Client: The site pairs an exposed strand edge, whose backbone needs hydrogen-bond partners, with a helix where greasy side chains sit among glutamates. How does a minibinder cover both without stranding polar groups? The target is hydrogenase maturation factor HypA from Synechococcus sp.

Target sequence: MHELSLATALVETALWQAVQAEAQQIVSLKLRLGTWAGVDAEALRFAFSLVQQDTIAASAQLVIESVPAQFRCQTCGQQTPPPLLAACSHCGSDRWQLQQGRELQLQSMEVV

Starting binder: QKNKKKRRKIELEEDIPFSSGSFKELFKGKDPEAIEAFYRLKRTPGNSDAAKEAVKEVKKLFQ

The predicted pose of the binder on its target:
Amino acid sequence: MHELSLATALVETALWQAVQAEAQQIVSLKLRLGTWAGVDAEALRFAFSLVQQDTIAASAQLVIESVPAQFRCQTCGQQTPPPLLAACSHCGSDRWQLQQGRELQLQSMEVV
Amino acid sequence: QKNKKKRRKIELEEDIPFSSGSFKELFKGKDPEAIEAFYRLKRTPGNSDAAKEAVKEVKKLFQ
């Protein structure tokens, strides 16, 4: 499953960061996850629970911050949560740009 | 637990996109011994003398 590969990458990234900080245990990880990232948060939590075993992150809490999708009209710059209409209500343009919502990022961690 | 290390928060100044290939770039051109040390660390239970030694070994080999 791709969530298993993502959980593996998360643990590896966290281990590398712990090495840089000379830490020997990871207590928590804060992850920013966009609602349009194509990742099921509960599937990722389950995969993380498997991958974290027998590592210095074995007791770590995974905190997931959901990042909602947000779009910007490319013509006038008006921002809106996901546009269901073909055209911007302000200027009539149908050209939208996704501003956020695809995040999959380790924001912070707590260690000892 | 009298000598337990204090809990620290590490803010990542820039969010690290852990799903990119950036982590694997750390191994590019590295000595196989350094890579093996990281994988030994990955298999080491936390809060143990073995974990402390593994962290030191990886940091030394990747300096």
């Amino acid at each position: 499953m791709h969530e298993l590969s993502l959980a593996t990458a998360l643990v590896e990234t966290a281990l590398w960061q712990a090495v840089q900080a000379e830490a020997q245990q990871i207590v928590s990880l804060k992850l920013r996850l966009g609602t349009w990232a194509g990742v099921d948060a509960e599937a990722l939590r389950f995969a993380f629970s498997l991958v974290q075993q027998d590592t210095i992150a074995a007791s770590a809490q995974l905190v997931i911050e959901s990042v909602p999708a947000q779009f910007r009209c490319q013509t006038c710059g008006q921002q809106t949560p996901p546009p269901l209409l073909a055209a911007c209500s302000h200027c009539g343009s149908d050209r939208w740009q996704l501003q956020q919502g695809r995040e999959l990022q380790l924001q912070s961690m707590e260690v000892v | 637990q009298k000598n337990k290390k204090k809990r620290r928060k590490i803010e990542l100044e820039e969010d690290i996109p852990f799903s990119s290939g950036s982590f694997k770039e750390l191994f590019k051109g590295k000595d196989p011994e350094a890579i093996e040390a990281f994988y030994r660390l990955k298999r080491t239970p936390g809060n143990s003398d073995a974990a402390k030694e593994a962290v030191k070994e990886v940091k030394k080999l990747f300096q």

Consultant: All the structures and outcomes here are computed predictions, and none comes from an assay. The binder's first strand pairs with target Met109 and Val111, a loop sets Phe18 among target leucines, and its helices cover target Glu12, Trp16 and Val19. I label target residues as such; the rest are the binder's. Each variant is built on, and compared with, the best design so far, the incumbent.

Client: Is binding preserved, improved or reduced following lysine 6 to glutamate, serine 22 to threonine and valine 55 to isoleucine?

Consultant: Reduced, by prediction. Lys6 grazes target Val111 and Val112, Ser22 has no lasting contact, and Val55, in the third helix, rests against target Glu22. The variant has no reliable bound arrangement, and no one substitution can be blamed.

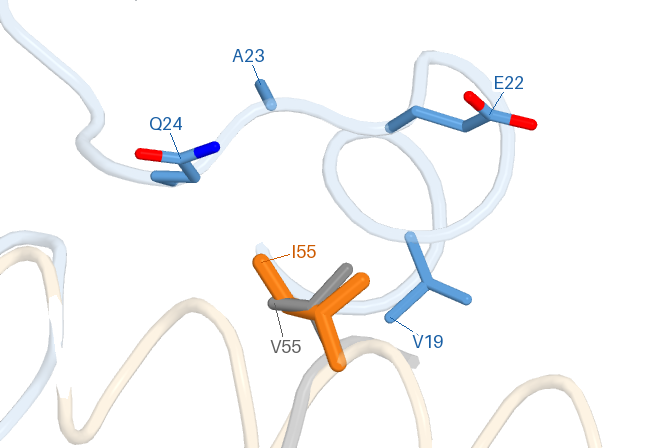
Valine 55 to isoleucine near target Val19 and Glu22, with the old side chain gray, the new one orange and target residues blue. The close-ups each come from a single predicted structure, whose polar contacts are dashed; the text counts only contacts that most of the models share.

Client: What do aspartate 15 to threonine, phenylalanine 18 to proline and asparagine 47 to methionine do to affinity?

Consultant: Predicted affinity holds steady, so the starting design stays. Position 15 loses its salt bridge to target Arg32, and Pro18 gives up the ring's packing on target Leu10, Leu31 and Leu104. Meanwhile Met47 settles against target Gln25 and Leu41 against target Ile56, which may compensate.

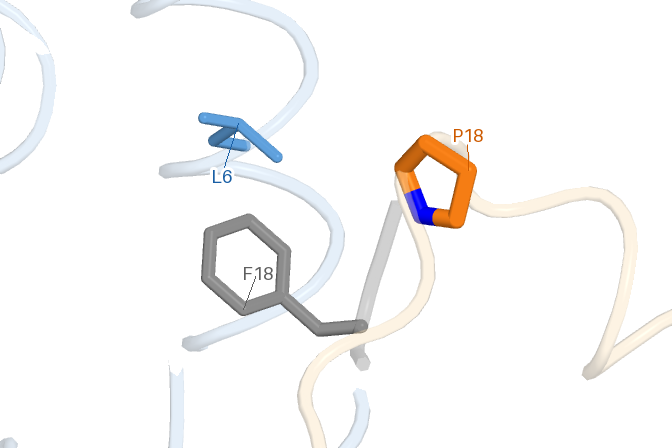
Phenylalanine 18 to proline near target Leu6, with the old binder overlaid on the new pose.

Client: Would isoleucine 16 to leucine strengthen the grip?

Consultant: No, it weakens the modelled grip. Loop residue Ile16 touches target Gln17 and pairs its backbone with target Leu106, while the variant cannot be placed with confidence. The side chains are isomers, so isoleucine's branching near the backbone may help shape this loop.

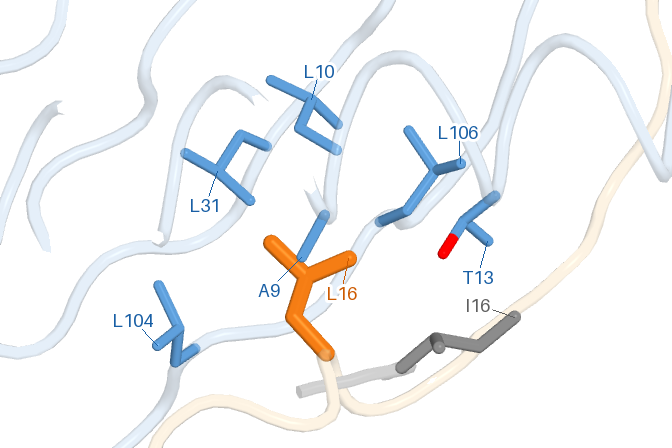
Isoleucine 16 to leucine near target Leu10, Thr13 and Leu106, with the old binder overlaid on the new pose.

Client: How does binding fare with lysine 52 to threonine?

Consultant: It improves in the prediction, and this becomes the incumbent. Lys52, in the third helix, merely leans on target Gln24, whereas Thr52 hydrogen-bonds to it. A short hydroxyl side chain plausibly engages that amide with less flexibility to surrender.

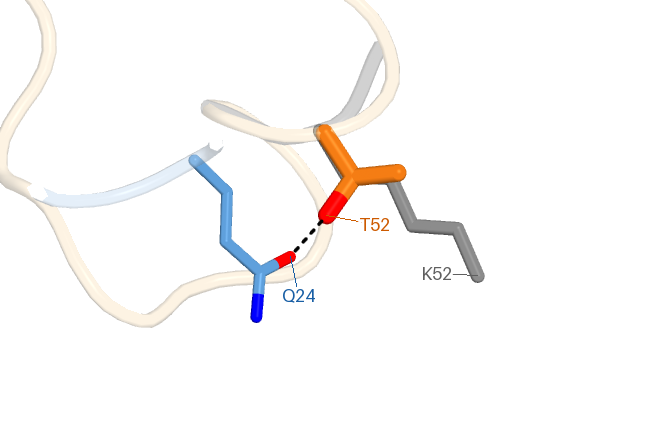
Lysine 52 to threonine beside target Gln24.

Client: What does phenylalanine 18 to proline do on its own?

Consultant: It lowers predicted affinity sharply. Phe18 nestles among target Leu10, Leu31 and Leu104 and shares a backbone hydrogen bond with the last; the variant has no dependable pose. Proline lacks both the aromatic ring and a backbone NH. Its earlier tolerance may reflect the accompanying substitutions or the different background.

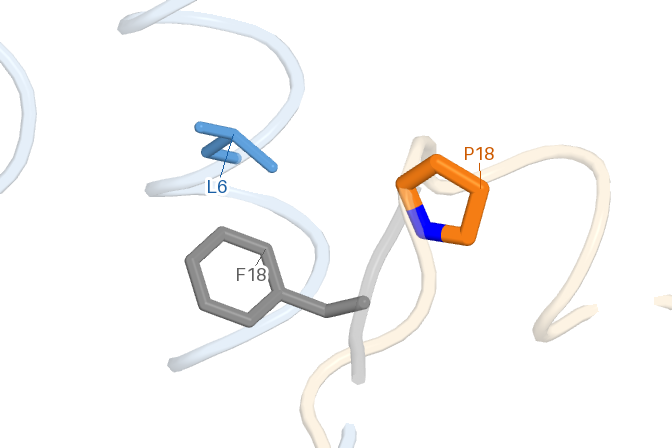
Phenylalanine 18 to proline beside target Leu6, with the old binder superimposed on the new pose.

Client: Would arginine 8 to methionine, lysine 42 to alanine and valine 58 to tyrosine tighten the hold?

Consultant: No, the expected hold is far weaker, with no convincing complex. Arg8 hydrogen-bonds to the backbone of target Ala21, Lys42 forms a salt bridge with target Glu12, and Val58 meets target Val19. Lost polar partners or crowding by tyrosine could each contribute.

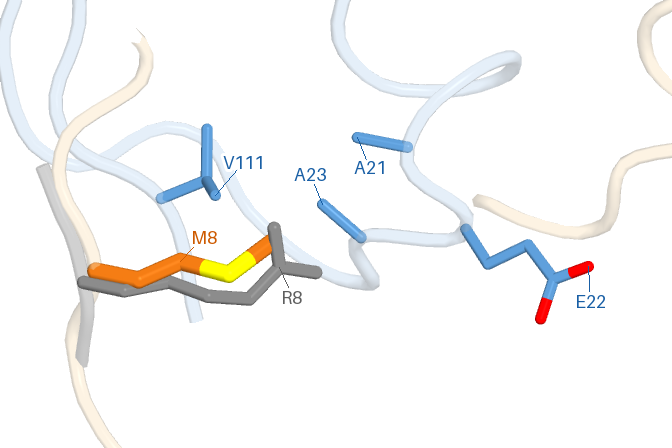
Arginine 8 to methionine near target Ala21 and Val111.

Client: Does leucine 12 to phenylalanine preserve, improve or reduce binding?

Consultant: Predicted binding is preserved, and the incumbent stays. This loop position keeps its backbone bond to target Gln107 and its packing around target Leu106. The ring also reaches target Met109, but Phe18 leaves target Ala9, and the added bulk brings no net gain.

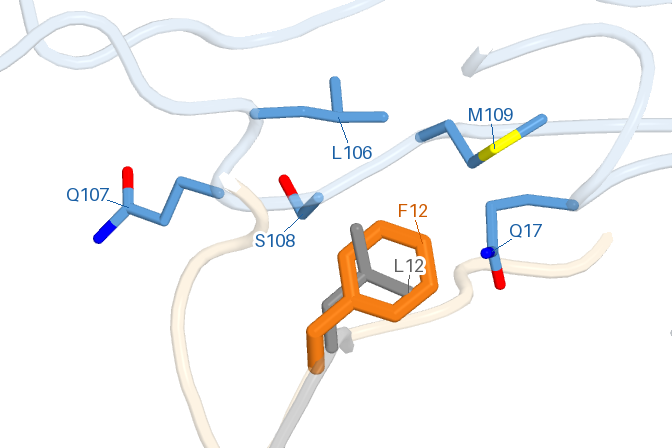
Leucine 12 to phenylalanine among target Gln17, Leu106 and Met109.

Client: What happens to affinity with lysine 4 to serine, leucine 12 to proline and valine 55 to isoleucine?

Consultant: Nothing meaningful in the prediction, so none is kept. Position 4 has no stable contact either way. Pro12 loses the backbone bond to target Gln107 and most of its packing, while Ile55 adds target Val19, perhaps offsetting that. Isoleucine 55 is therefore tolerable in some company.

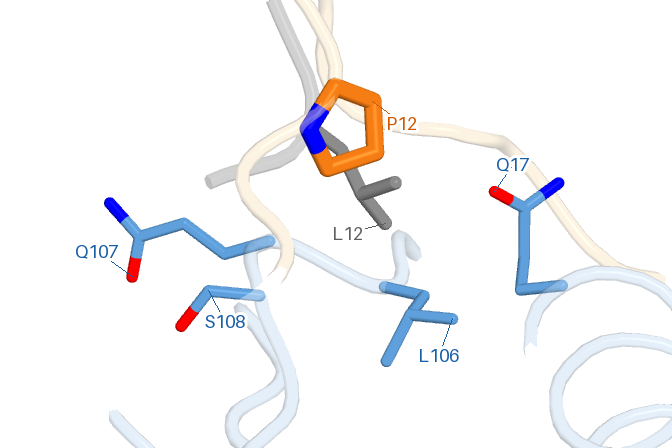
Leucine 12 to proline near target Gln17, Gln107 and Ser108.

Client: Would arginine 8 to tyrosine, serine 19 to phenylalanine and phenylalanine 23 to tyrosine strengthen the grip?

Consultant: No, the computed grip is much weaker and the placement uncertain. The variant replaces the arginine that bonds to target Ala21, enlarges a serine that skims target Leu6 and Ala9, and adds a hydroxyl to a ring lying against target Glu12, Thr13 and Trp16. Their effects cannot be separated.

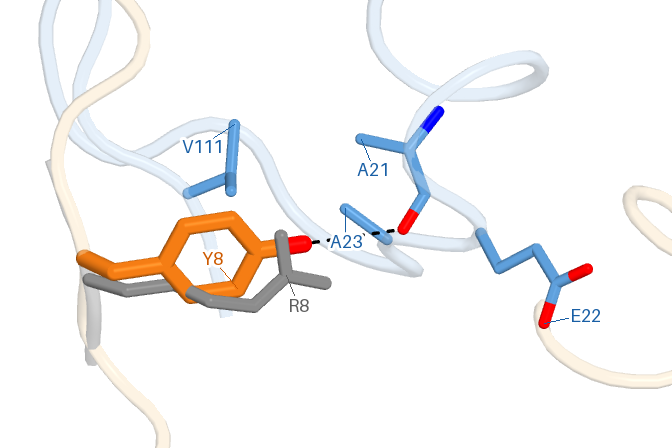
Arginine 8 to tyrosine near target Ala21 and Val111.

Client: Where does phenylalanine 18 to leucine leave binding?

Consultant: Reduced, as modelled. Leu18 touches target Leu6 and Leu104 but loses target Ala9, Leu10 and Leu31, along with the backbone bond. The salt bridges from Arg7 and Asp15 also disappear. Hydrophobicity alone seems insufficient to replace the ring here.

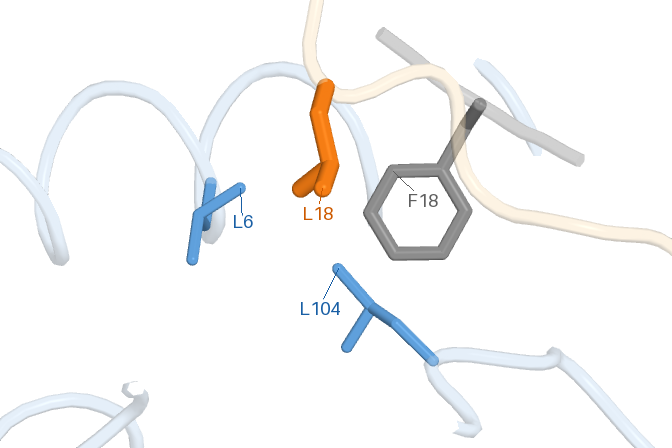
Phenylalanine 18 to leucine near target Leu6 and Leu104, with the old binder overlaid on the new pose.

Client: What do isoleucine 16 to glycine, valine 55 to serine and lysine 59 to tryptophan do to affinity?

Consultant: They lower predicted affinity greatly, leaving no trustworthy pose. Glycine may loosen the loop, serine offers less nonpolar surface, and tryptophan cannot reproduce the salt bridge from Lys59 to target Glu22. Any of these might be responsible.

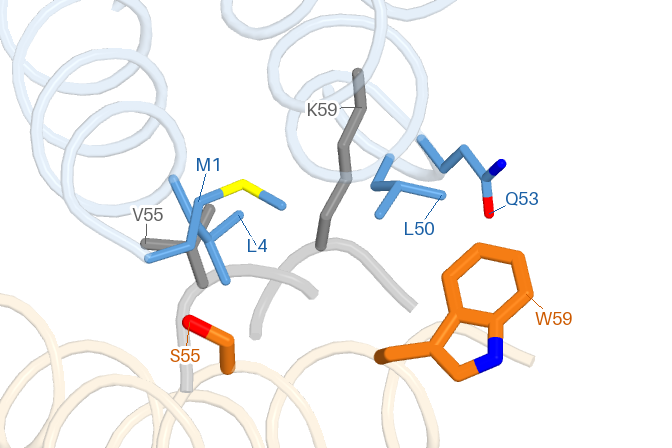
Lysine 59 to tryptophan and valine 55 to serine near target Met1, Leu4, Leu50 and Gln53, with the old binder overlaid on the new pose.

Client: Would lysine 9 to arginine strengthen the hold?

Consultant: No, predicted binding stays roughly where it was, and the incumbent remains. Arg9, on the first strand, gains a salt bridge to target Glu110 just as Arg7 loses its own. The carboxylate appears simply to exchange partners.

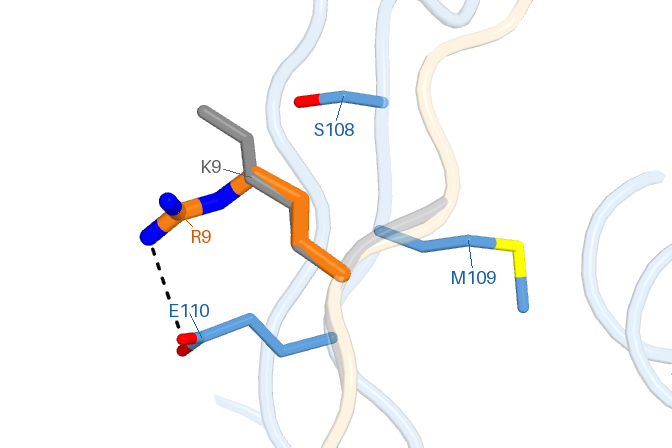
Lysine 9 to arginine near target Ser108, Met109 and Glu110.

Client: Is binding preserved, improved or reduced following lysine 9 to arginine, phenylalanine 23 to methionine and phenylalanine 38 to tryptophan?

Consultant: Improved, by prediction, and all three enter the incumbent. Trp38, in the second helix, presents a broader ring to the same target Glu12, Leu15 and Trp16. Met23 retains only target Glu12, and Arg9 touches target Glu110 while nearing the like charge of target Lys30. Glu13 and Glu14 gain backbone bonds to target Leu106 as Asp15 loses its salt bridge. That altered pairing may help, but no single substitution earns the credit.

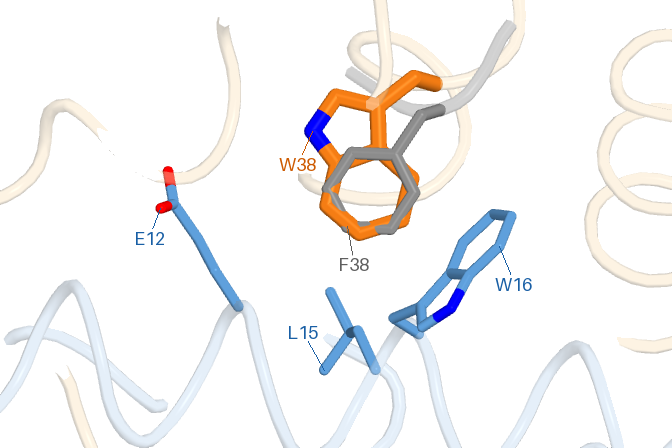
Phenylalanine 38 to tryptophan against target Glu12, Leu15 and Trp16.

Client: How does affinity respond to phenylalanine 18 to leucine, serine 19 to valine and valine 55 to tyrosine?

Consultant: Predicted affinity falls steeply, and the bound position is unresolved. In the incumbent, Phe18 meets target Leu6 and Leu104, Ser19 has no regular partner, and Val55 fits against target Val19, Glu22 and Ala23. Leucine 18 is unfavorable alone in the earlier background, and tyrosine may add crowding.

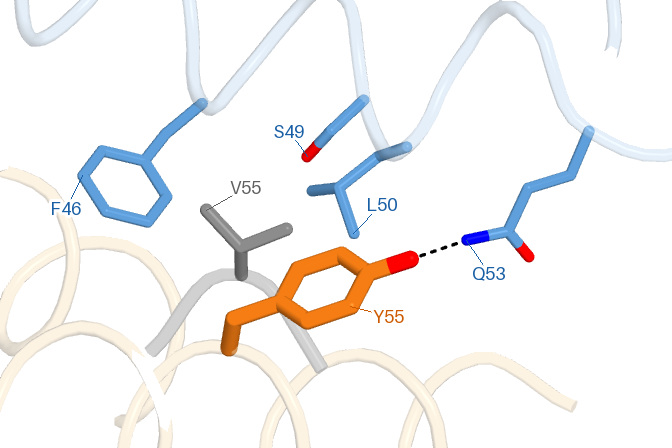
Valine 55 to tyrosine near target Phe46, Leu50 and Gln53, with the old binder overlaid on the new pose.

Client: Would lysine 6 to arginine, aspartate 15 to asparagine and leucine 26 to phenylalanine tighten the grip?

Consultant: No, they weaken the modelled grip. Position 6 remains peripheral, Asn15 lies against target Gln105 and Gln107, and Phe26 keeps leucine's contact with target Trp16. Glu13 loses its backbone bond to target Leu106, but packing is both gained and lost elsewhere, so the contacts give no clear explanation.

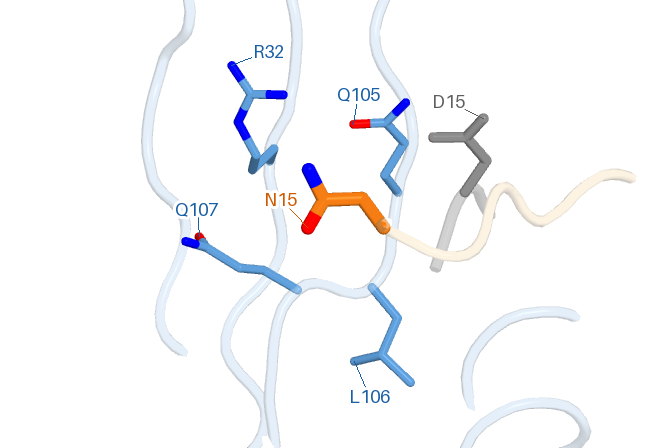
Aspartate 15 to asparagine near target Arg32, Gln105 and Gln107, with the old binder overlaid on the new pose.

Client: And how does binding fare with leucine 26 to arginine?

Consultant: Predicted binding improves, making this the incumbent. Arg26, in the first helix, still lies against target Trp16, while Ser22 gains a hydrogen bond to target Glu12. Arginine can lay its positive charge over an indole while staying partly hydrated, which may suit this spot better than a purely nonpolar group.

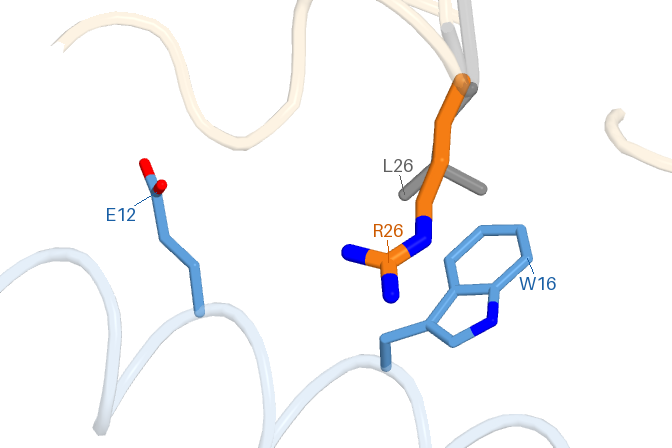
Leucine 26 to arginine near target Glu12 and Trp16.

Client: What do glutamate 13 to leucine, serine 20 to proline and threonine 52 to arginine do to affinity?

Consultant: Computed affinity barely moves, so they are not carried forward. Position 13 loses its backbone bonds to target Leu106 and Gln107, and Arg52 touches target Gln24 without threonine's hydrogen bond. Pro20 gains packing against target Ser5 and Leu6, possibly balancing those losses.

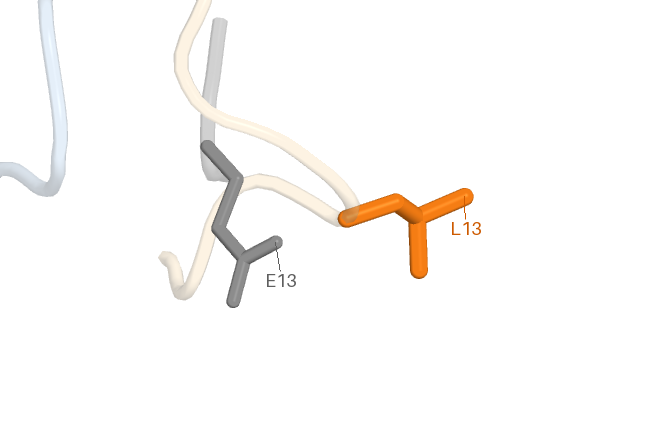
Glutamate 13 to leucine, with the old binder overlaid on the new pose and no target residue close enough to draw.

Client: Which design is best overall?

Consultant: The one carrying Arg9, Met23, Arg26, Trp38 and Thr52. Its predicted binding is far better than the starting design's, with moderate confidence in the interface.

Final binder: QKNKKKRRRIELEEDIPFSSGSMKERFKGKDPEAIEAWYRLKRTPGNSDAATEAVKEVKKLFQ

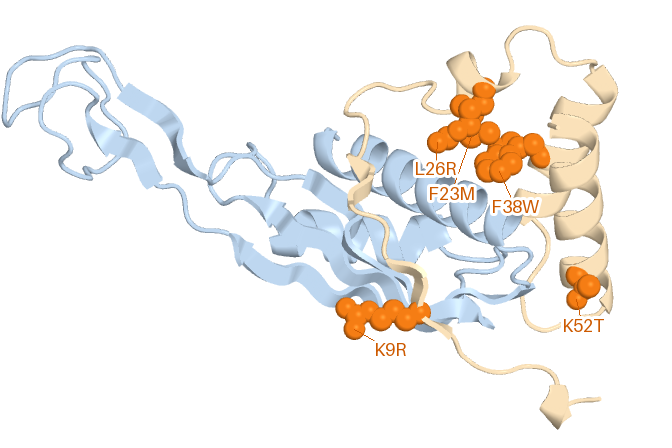
The final complex, with the target pale blue, the binder pale orange and side chains that differ from the start as orange spheres.

Client: So what does this target want from a binder?

Consultant: The predictions favor backbone pairing along the target's strand from Leu104 to Val111, supplied by binder positions 8, 10, 12, 13, 14 and 16. Beside it they favor branched Ile16, which ends up against target Leu10 and Leu104, and aromatic Phe18. Around target Trp16 they favor arginine at 26, with flexible Met23 and aromatic Trp38 supported only as a set with Arg9. They also favor threonine at 52 for target Gln24. The best design keeps compact valines at 55 and 58 against target Val19, and positive charges at 7, 42 and 59 facing target Glu110, Glu12 and Glu22, respectively.

The predictions argue against leucine at 16, and against leucine or an unaccompanied proline at 18. Replacing Arg8, Lys42 or Lys59, or putting tyrosine at 55 or 58, also looks risky, though that evidence comes only from combined substitutions.